# Changing a minibinder against a Mucilaginibacter histidine kinase domain

Target, from a Mucilaginibacter signal transduction histidine kinase dimerisation/phosphoacceptor domain-containing protein: MMEGEEKKTIDAEVLYQLRHDIRNQLSGMILCLEQLRFELTDPPPDWQYYMDSISDGCKNINKFLDEVK

Starting design, a 94-residue minibinder: SFEILEILKSLADNAELLVKILKKKKSFKLAKKVLKLYIKVLKDIAKLLEEEEEEEEDEEEKEEEIEAVDEIIEKVEEMLEEVEEIEEEEEEDN

Predicted structure:
């Protein structure tokens, strides 16, 4: 039983690291999209909508991670 | 949960549409970064689903969720490969 508790503690740490890595990657995606907005001087009409939708998707994944706890 | 799958699929769909627009503008560096990061996000979510649901009684639903994420991963990886092929063609053309 002591090994079971240590295994659960390790599993909890693994889940914490996965969530942390996912949040970092999502932040990187949002930053890349912001840079892309800055670099495109004459964007097509729909590209801002798609970029906003992707950023919103990243925020929704973050919200999902909060609920998994 | 089907809610997270809808979010992941919708993000992949919007990324595909963005890539199609960027092909016309030939601006691929940041799009590649977004796709690479999203592939890592998807793979980490698949691992998170596997770890969280090992205590659940519904292994078939767990496997269906993971398979759905794997299908999204394959689609985004194909997008990344296509972008990389276009970049190589532009280097040869000019």
């Amino acid at each position: 039983m002591m090994e079971g508790e240590e295994k659960k503690t390790i599993d909890a740490e693994v889940l914490y690291q996965l969530r942390h890595d996912i949040r970092n990657q999502l932040s990187g995606m949002i930053l890349c999209l912001e840079q892309l907005r800055f670099e495109l001087t004459d964007p097509p009409p729909d590209w801002q909508y798609y970029m906003d939708s992707i950023s919103d998707g990243c925020k929704n994944i973050n919200k999902f991670l909060d609920e998994v706890k | 949960s089907f809610e997270i799958l809808e979010i992941l699929k919708s993000l992949a769909d919007n990324a595909e549409l963005l890539v199609k627009i960027l092909k016309k503008k030939k601006s691929f560096k940041l799009a590649k970064k977004v796709l690479k990061l999203y592939i890592k996000v998807l793979k980490d979510i698949a691992k998170l689903l596997e770890e969280e649901e090992e205590e659940e009684e519904d292994e078939e639903e767990k496997e269906e969720e993971i398979e759905a994420v794997d299908e999204i991963i394959e689609k985004v990886e194909e997008m990344l490969e296509e972008v990389e092929e276009i970049e190589e063609e532009e280097e040869e053309d000019n």

The site is mostly helical. The binder's first helix lies along target Tyr50, Ile54, Gly57, Ile61 and Phe64, and its second along target Leu18, Gln25, Met29, Cys32 and Leu36. All structures and binding outcomes here are computer predictions, not measurements. Changes are always to the binder, and the starting design is the first running best.

## Round 1

Binder Leu18 rests on target Met51 and Ile54, while Ala15 grazes target Ile54 and Glu55 grazes target Lys8. Ala15Leu + Leu18Asn + Glu55Trp on the target: probable large impairment.

No reliable pose emerges. A polar amide may suit the hydrophobic patch poorly, though either bulkier replacement could also be responsible.

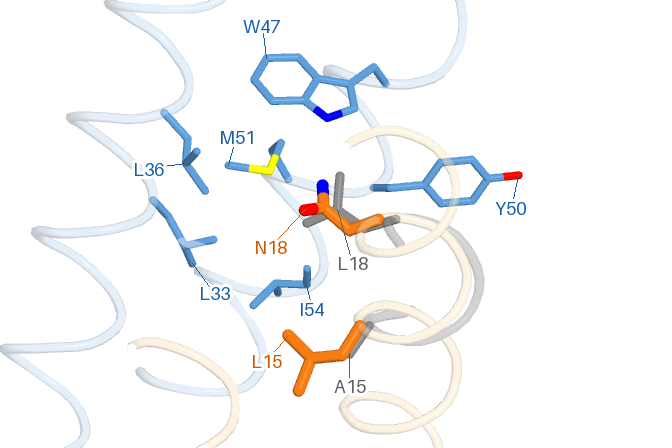
Leu18Asn and Ala15Leu near target Met51 and Ile54, with old side chains gray, new ones orange and target residues blue. The close-ups each come from a single predicted structure, whose polar contacts are dashed; the description keeps to bonds found in a majority of the models.

## Round 2

Logged Asp44Asn + Glu55Asn. Binder Asp44 touches target Leu18 and Ile22, hydrogen-bonds to Gln25 and sits near the like-charged Asp21; binder Glu55 grazes target Lys8. Predicted affinity: worsened.

Asn44 keeps the packing and hydrogen bond without the repulsion, which leaves the decline poorly explained. Asn55 has no steady partner, and contacts with target Cys58 and Leu33 disappear.

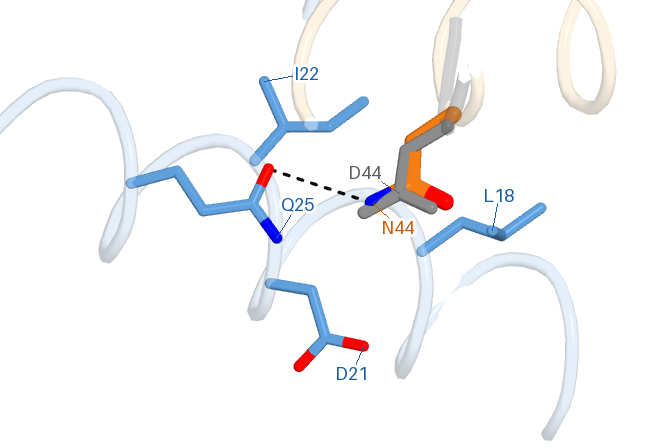
Asp44Asn beside target Leu18, Asp21, Ile22 and Gln25.

## Round 3

Change: Phe2Thr + Glu3Asp + Leu17Pro. Binder Phe2 and Glu3 have no steady contacts, and Leu17 leans on target Tyr50. Predicted hold on the target: tighter.

Thr2 packs against target Phe64 and hydrogen-bonds to Glu67 through both backbone and side chain. Pro17 retains target Tyr50, and Asp3 stays free. The new anchor plausibly helps, though it is not tested alone. All three changes enter the running best.

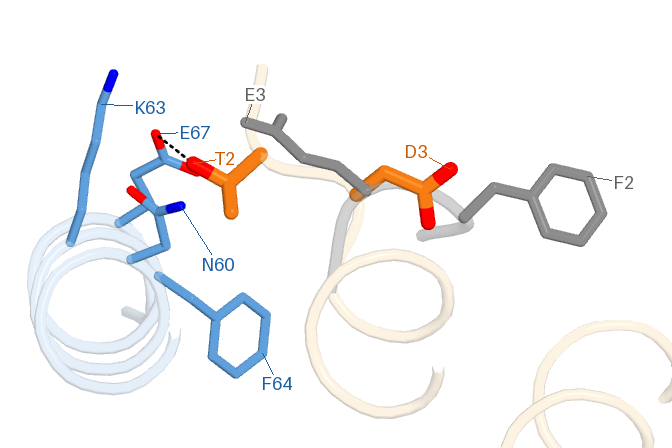
Phe2Thr and Glu3Asp near target Phe64 and Glu67, with the old binder laid onto the new pose.

## Round 4

Binder Ile4 contacts target Phe64, and binder Tyr38 contacts target Met29. Given Ile4Trp + Tyr38Trp, the binder is predicted to bind much worse.

The model finds no convincing placement. Either indole ring may be too large to fit between the helices.

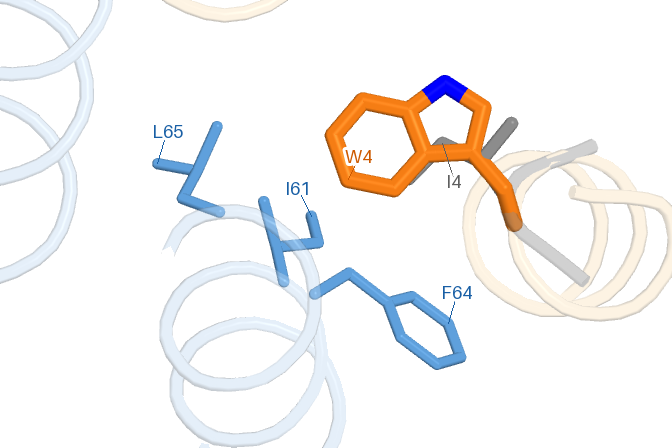
Ile4Trp near target Ile61, Phe64 and Leu65.

## Round 5

Binder Leu8 meets target Ile61, and binder Leu18 now meets target Trp47, Met51 and Ile54. The predicted outcome of Leu8His + Leu18Met for target engagement is a large loss.

The pose becomes uncertain. Histidine brings polarity to a hydrophobic contact, and methionine reaches farther than leucine; either might disturb the fit.

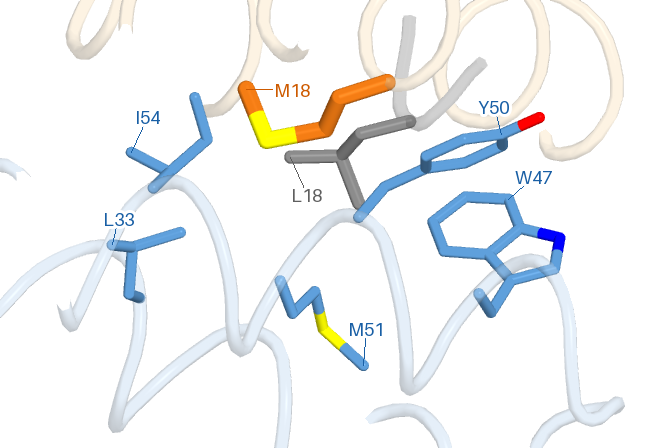
Leu18Met near target Trp47, Met51 and Ile54.

## Round 6

Binder Pro17 touches target Tyr50, while Glu81 has no steady partner. Pro17Lys + Glu81Lys on the target: probable wash.

Lys17 still reaches target Tyr50, presumably through its carbon chain, so proline seems inessential. Lys81 stays clear, and binder Lys25 loses target Leu40. The running best stands.

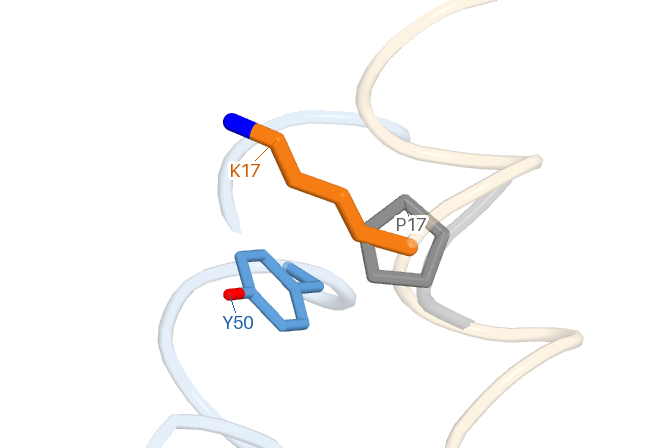
Pro17Lys beside target Tyr50.

## Round 7

Logged Lys40Asn + Leu48Trp + Leu49Trp. Binder Lys40 lies against target Gln25, Leu48 against target Val68, and Leu49 brushes target Phe64. Predicted affinity: worsened.

Asn40 keeps its partner, Trp48 adds target Leu15 and Leu18, and Trp49 makes no steady contact. However, binder Thr2 loses target Phe64 and a hydrogen bond to Glu67, and binder Ile21 loses target Tyr50. Added bulk may shift the first helix.

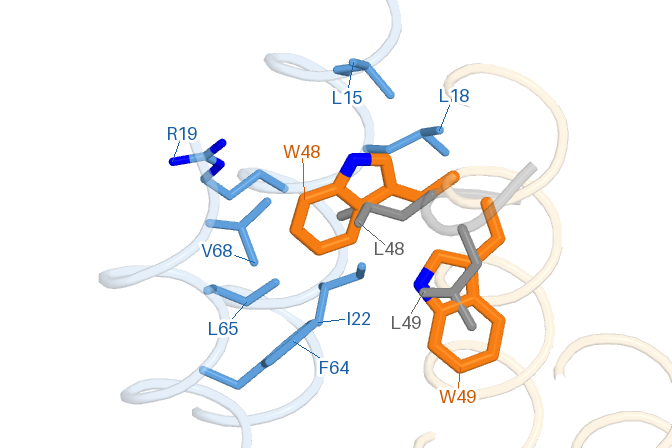
Leu48Trp and Leu49Trp near target Leu15, Leu18, Phe64 and Val68.

## Round 8

Change: Leu18Phe + Leu37Phe. Binder Leu18 sits on target Trp47, Met51 and Ile54, and binder Leu37 on target Gln25, Gly28 and Met29. Predicted hold: much looser.

No dependable complex results. Both changes preserve hydrophobicity, so ring size or shape is the likelier problem.

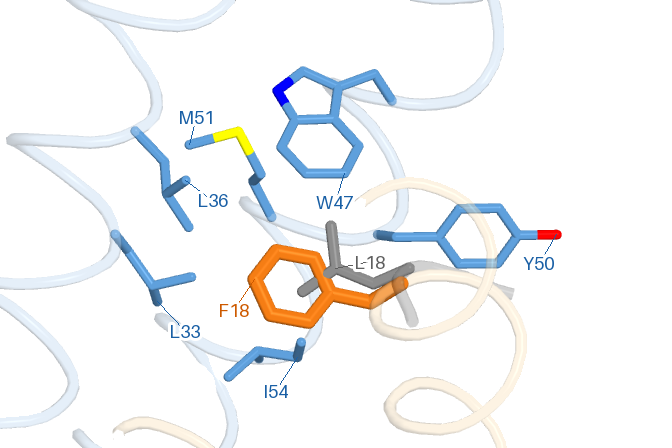
Leu18Phe near target Trp47, Met51 and Ile54.

## Round 9

Binder Ile7 covers target Gly57 and Asn60, Leu37 covers target Gln25, Gly28 and Met29, and Lys40 touches target Gln25. With Ile7Arg + Leu37Phe + Lys40Ile, the binder is expected to bind far worse.

Arg7 loses target Gly57, Phe37 adds Cys32, and Ile40 keeps Gln25. Binder Thr2 and Ile21 shed the same contacts as in round 7. Target glycines allow close helix packing, which larger side chains may obstruct.

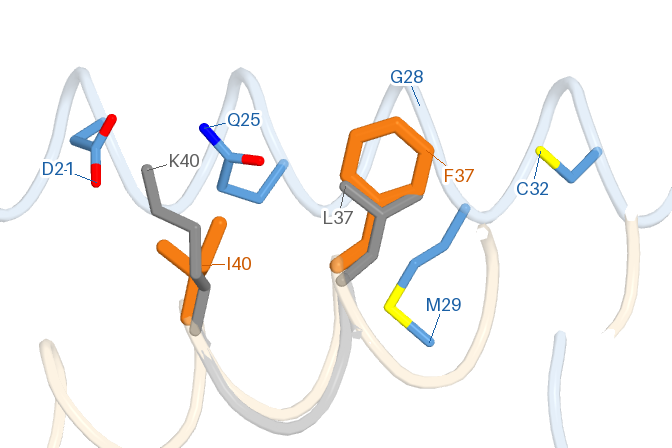
Leu37Phe and Lys40Ile near target Gln25, Gly28, Met29 and Cys32.

## Round 10

Binder Ile4 touches target Phe64, Ile7 target Gly57 and Asn60, and Glu51 target Val14. The computed outcome of Ile4Thr + Ile7Val + Glu51Phe for engagement is a loss.

Thr4 and Val7 keep their partners, and Phe51 adds target Leu15 and Leu18. Binder Thr2 and Ile21 again give up the same contacts, suggesting that extra packing at this end does not compensate.

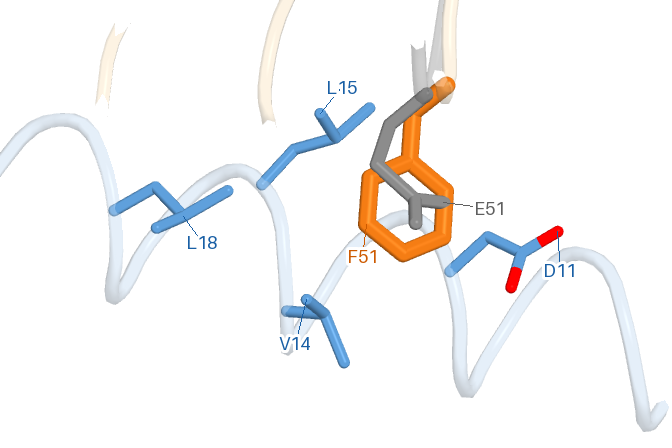
Glu51Phe near target Val14, Leu15 and Leu18.

## Round 11

Binder Leu11 lies on target Ile54 and Gly57, and Leu18 on target Trp47, Met51 and Ile54. Binder Lys25 touches target Leu40 and hydrogen-bonds to the Asp42 backbone. Leu11Phe + Leu18Asn + Lys25Gln on the target: probable large impairment.

The binder has no credible pose. Crowding at 11, polarity at 18 and a shorter, uncharged donor at 25 are all possible causes.

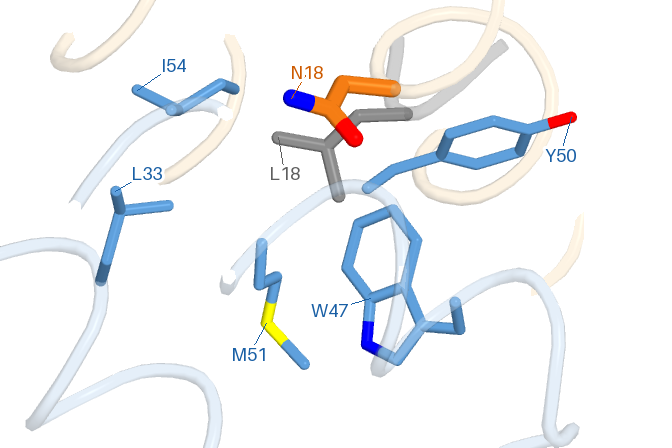
Leu18Asn near target Trp47, Met51 and Ile54.

## Round 12

Logged Leu18Tyr + Leu48Gln. Binder Leu18 contacts target Trp47, Met51 and Ile54, and binder Leu48 contacts target Val68. Predicted affinity: greatly worsened.

Placement is unreliable. Tyrosine may overfill the space at 18, while glutamine makes a hydrophobic contact polar.

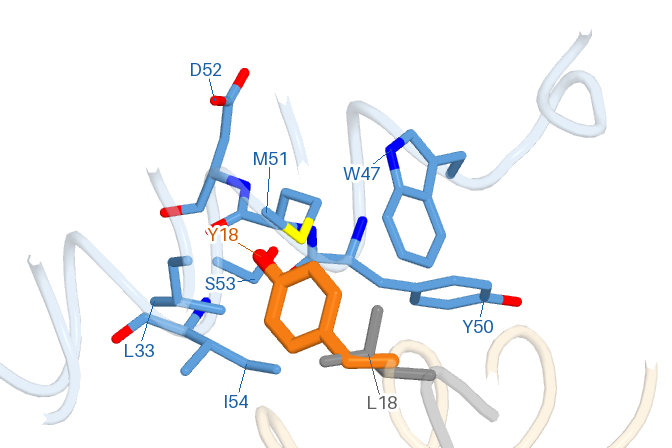
Leu18Tyr near target Met51 and Ile54, with the variant laid onto the earlier pose.

## Round 13

Change: Leu8Ala + Leu18Arg + Leu37Phe. Binder Leu8 meets target Ile61, Leu18 the target patch around Met51, and Leu37 the stretch around target Gly28. Predicted hold: much looser.

The model cannot settle on a pose. Arginine puts a long, charged group against hydrophobic residues, but lost packing at 8 or the ring at 37 could matter as much.

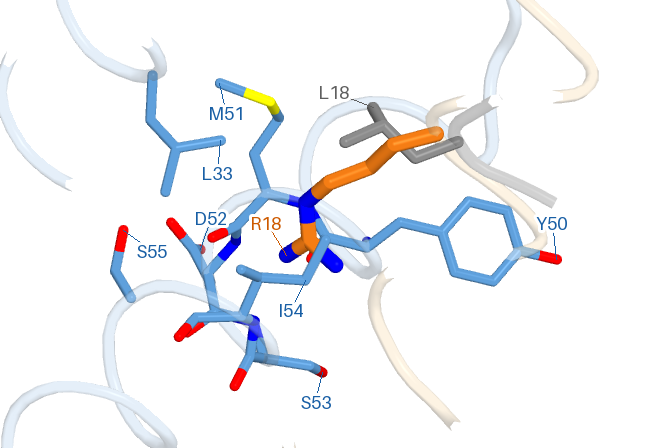
Leu18Arg near target Met51 and Ile54, with the variant laid onto the earlier pose.

## Round 14

Binder Pro17 rests on target Tyr50, and Leu37 on target Gln25, Gly28 and Met29. If given Pro17Val + Leu37Val, the binder is predicted to bind worse.

Val17 keeps target Tyr50, which gains binder Asn14 but loses binder Ile21. Val37 no longer reaches target Gly28. Together with the phenylalanine rounds, this hints that leucine's size suits 37, although that position never changes alone.

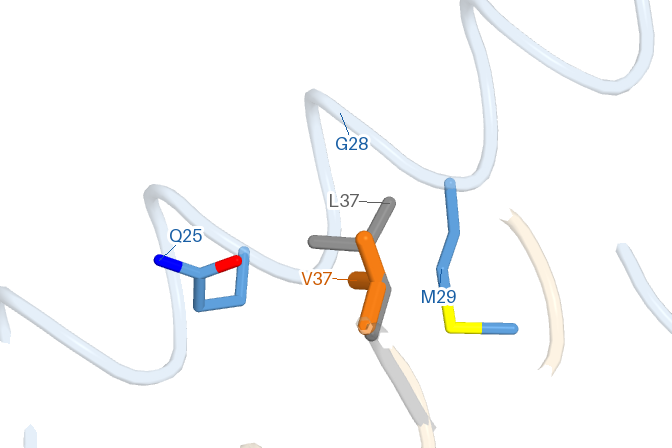
Leu37Val beside target Gln25, Gly28 and Met29.

## Round 15

Binder Leu18 presses on target Trp47, Met51 and Ile54, while Lys29 has no steady contact. The predicted outcome of Leu18Ala + Lys29Arg for engagement is an improvement.

Ala18 only skims those residues and target Tyr50, Arg29 stays free, and binder Leu11 regains target Cys58. A small nonpolar residue may let the helix settle, consistent with the poor showing of every larger or polar replacement at 18. Arg29 could also contribute. Both changes join the running best.

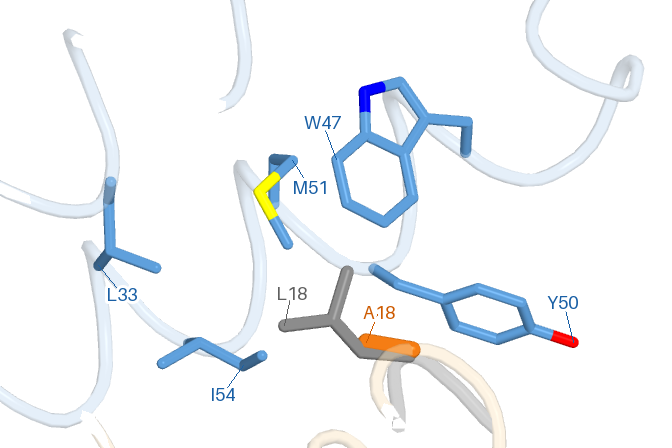
Leu18Ala near target Trp47, Tyr50, Met51 and Ile54.

## Round 16

Binder Leu11 contacts target Ile54, Gly57 and Cys58, Ile21 target Pro44, Trp47 and Tyr50, and Lys47 target Leu18. Leu11Lys + Ile21Leu + Lys47Glu on the target: probable large impairment.

No trustworthy pose remains. Burying a charge at 11 is a plausible cause, though the other changes also alter interface residues.

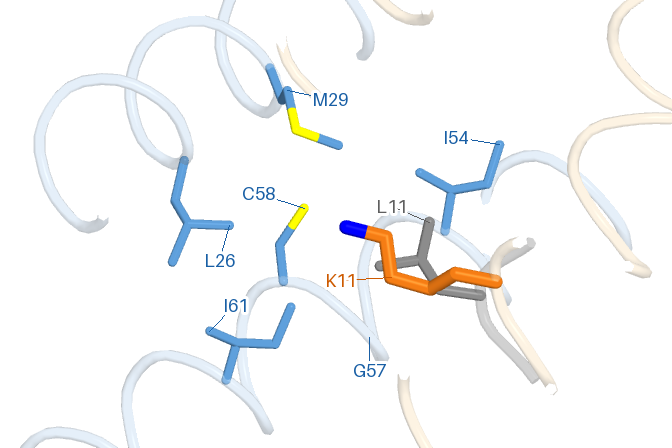
Leu11Lys near target Ile54, Gly57, Cys58 and Ile61.

## Round 17

Logged Ile7Val + Asn14Leu + Asp70Glu. Binder Ile7 touches target Gly57 and Asn60, Asn14 touches target Ser53, and Asp70 has no steady partner. Predicted affinity: maintained.

Val7 keeps its contacts, Leu14 adds target Tyr49 and Ile54, and Glu70 stays free. Binder Leu11 trades target Cys58 for Ile61. The wider hydrophobic contact brings no evident net gain, and the running best stands.

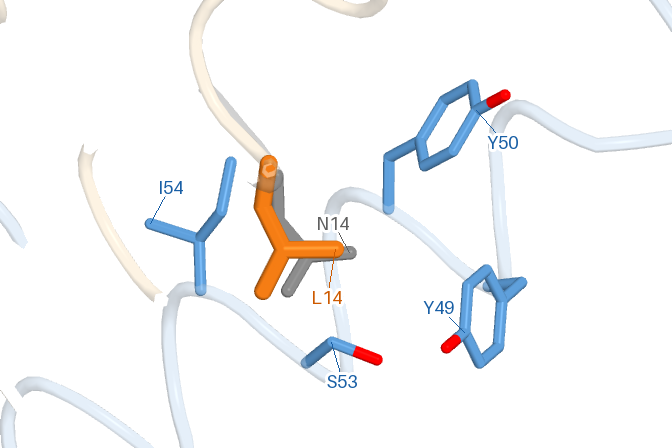
Asn14Leu near target Tyr49, Ser53 and Ile54.

## Round 18

Change: Ala15Ile + Asp44Asn. Binder Ala15 grazes target Ile54; binder Asp44 touches target Leu18 and Ile22 and hydrogen-bonds to Gln25, near Asp21. Predicted hold: neither tighter nor looser.

Ile15 packs more fully on target Ile54, and Asn44 keeps the packing and hydrogen bond. As in round 2, removing the charge shows no benefit. Neither change is kept.

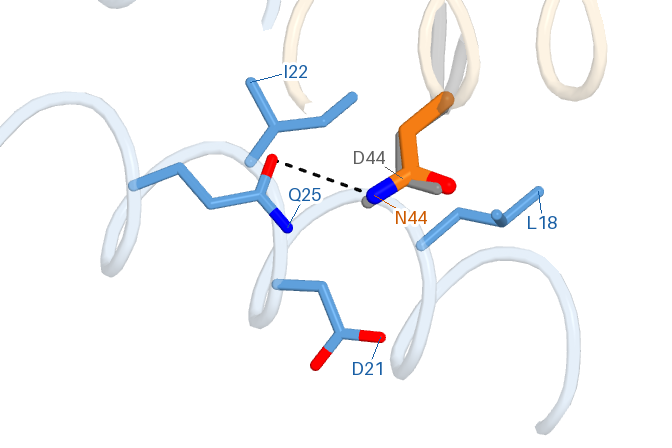
Asp44Asn beside target Leu18, Asp21, Ile22 and Gln25.

## Round 19

Binder Leu30 sits against target Gln35 and Leu36, and Tyr38 against target Met29. Given Leu30Tyr + Tyr38Arg, the binder is expected to bind much worse.

The complex cannot be modelled reliably. Tyrosine may crowd position 30, while arginine replaces an aromatic partner for methionine with a charge.

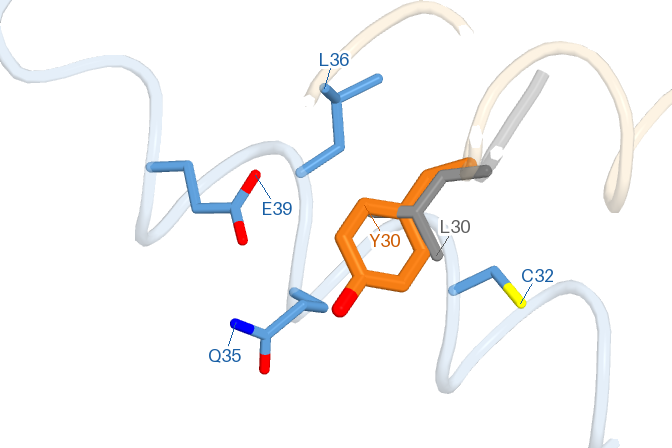
Leu30Tyr near target Cys32, Gln35, Leu36 and Glu39.

## What the target wants

The best design comes from round 15 and carries Phe2Thr + Glu3Asp + Leu17Pro + Leu18Ala + Lys29Arg. It is predicted to bind far better than the start, with a confidently modelled interface.

Final design: STDILEILKSLADNAEPAVKILKKKKSFRLAKKVLKLYIKVLKDIAKLLEEEEEEEEDEEEKEEEIEAVDEIIEKVEEMLEEVEEIEEEEEEDN

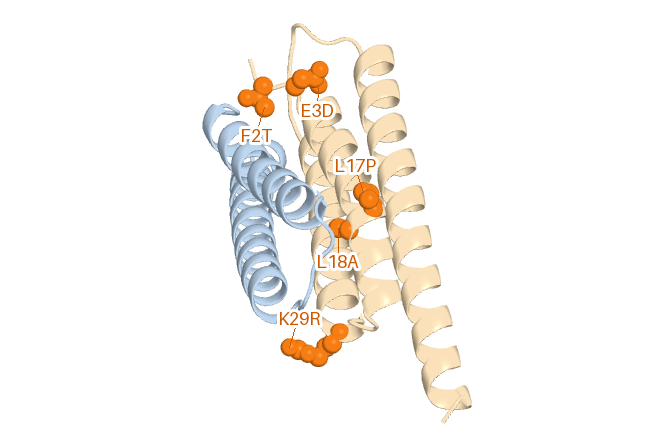
The final complex, with the target pale blue, the binder pale orange and changed side chains as orange spheres.

The predictions favor medium-sized aliphatic residues along the binder's first helix: Ile4 on target Phe64, Ile7 and Leu11 around target Gly57, Leu8 on target Ile61, and Ile21 on target Trp47 and Tyr50. Position 18 fares best as alanine, while 14, 15 and 17 appear more tolerant. On the second helix, they favor Leu30 against target Leu36, Leu37 over target Gly28, and Tyr38 on target Met29.

Hydrogen bonds complete the modelled interface: binder Thr2 to target Glu67, binder Lys25 to the target backbone at Thr41 and Asp42, and binder Asp44 and the Val41 backbone to target Gln25.

The predictions disfavor aromatic rings at binder 11, 18 and 37, polar or charged groups at 8, 11 and 18, and added bulk that comes at the expense of the Thr2 and Ile21 contacts. Because every round combines changes, each single-position preference remains an inference.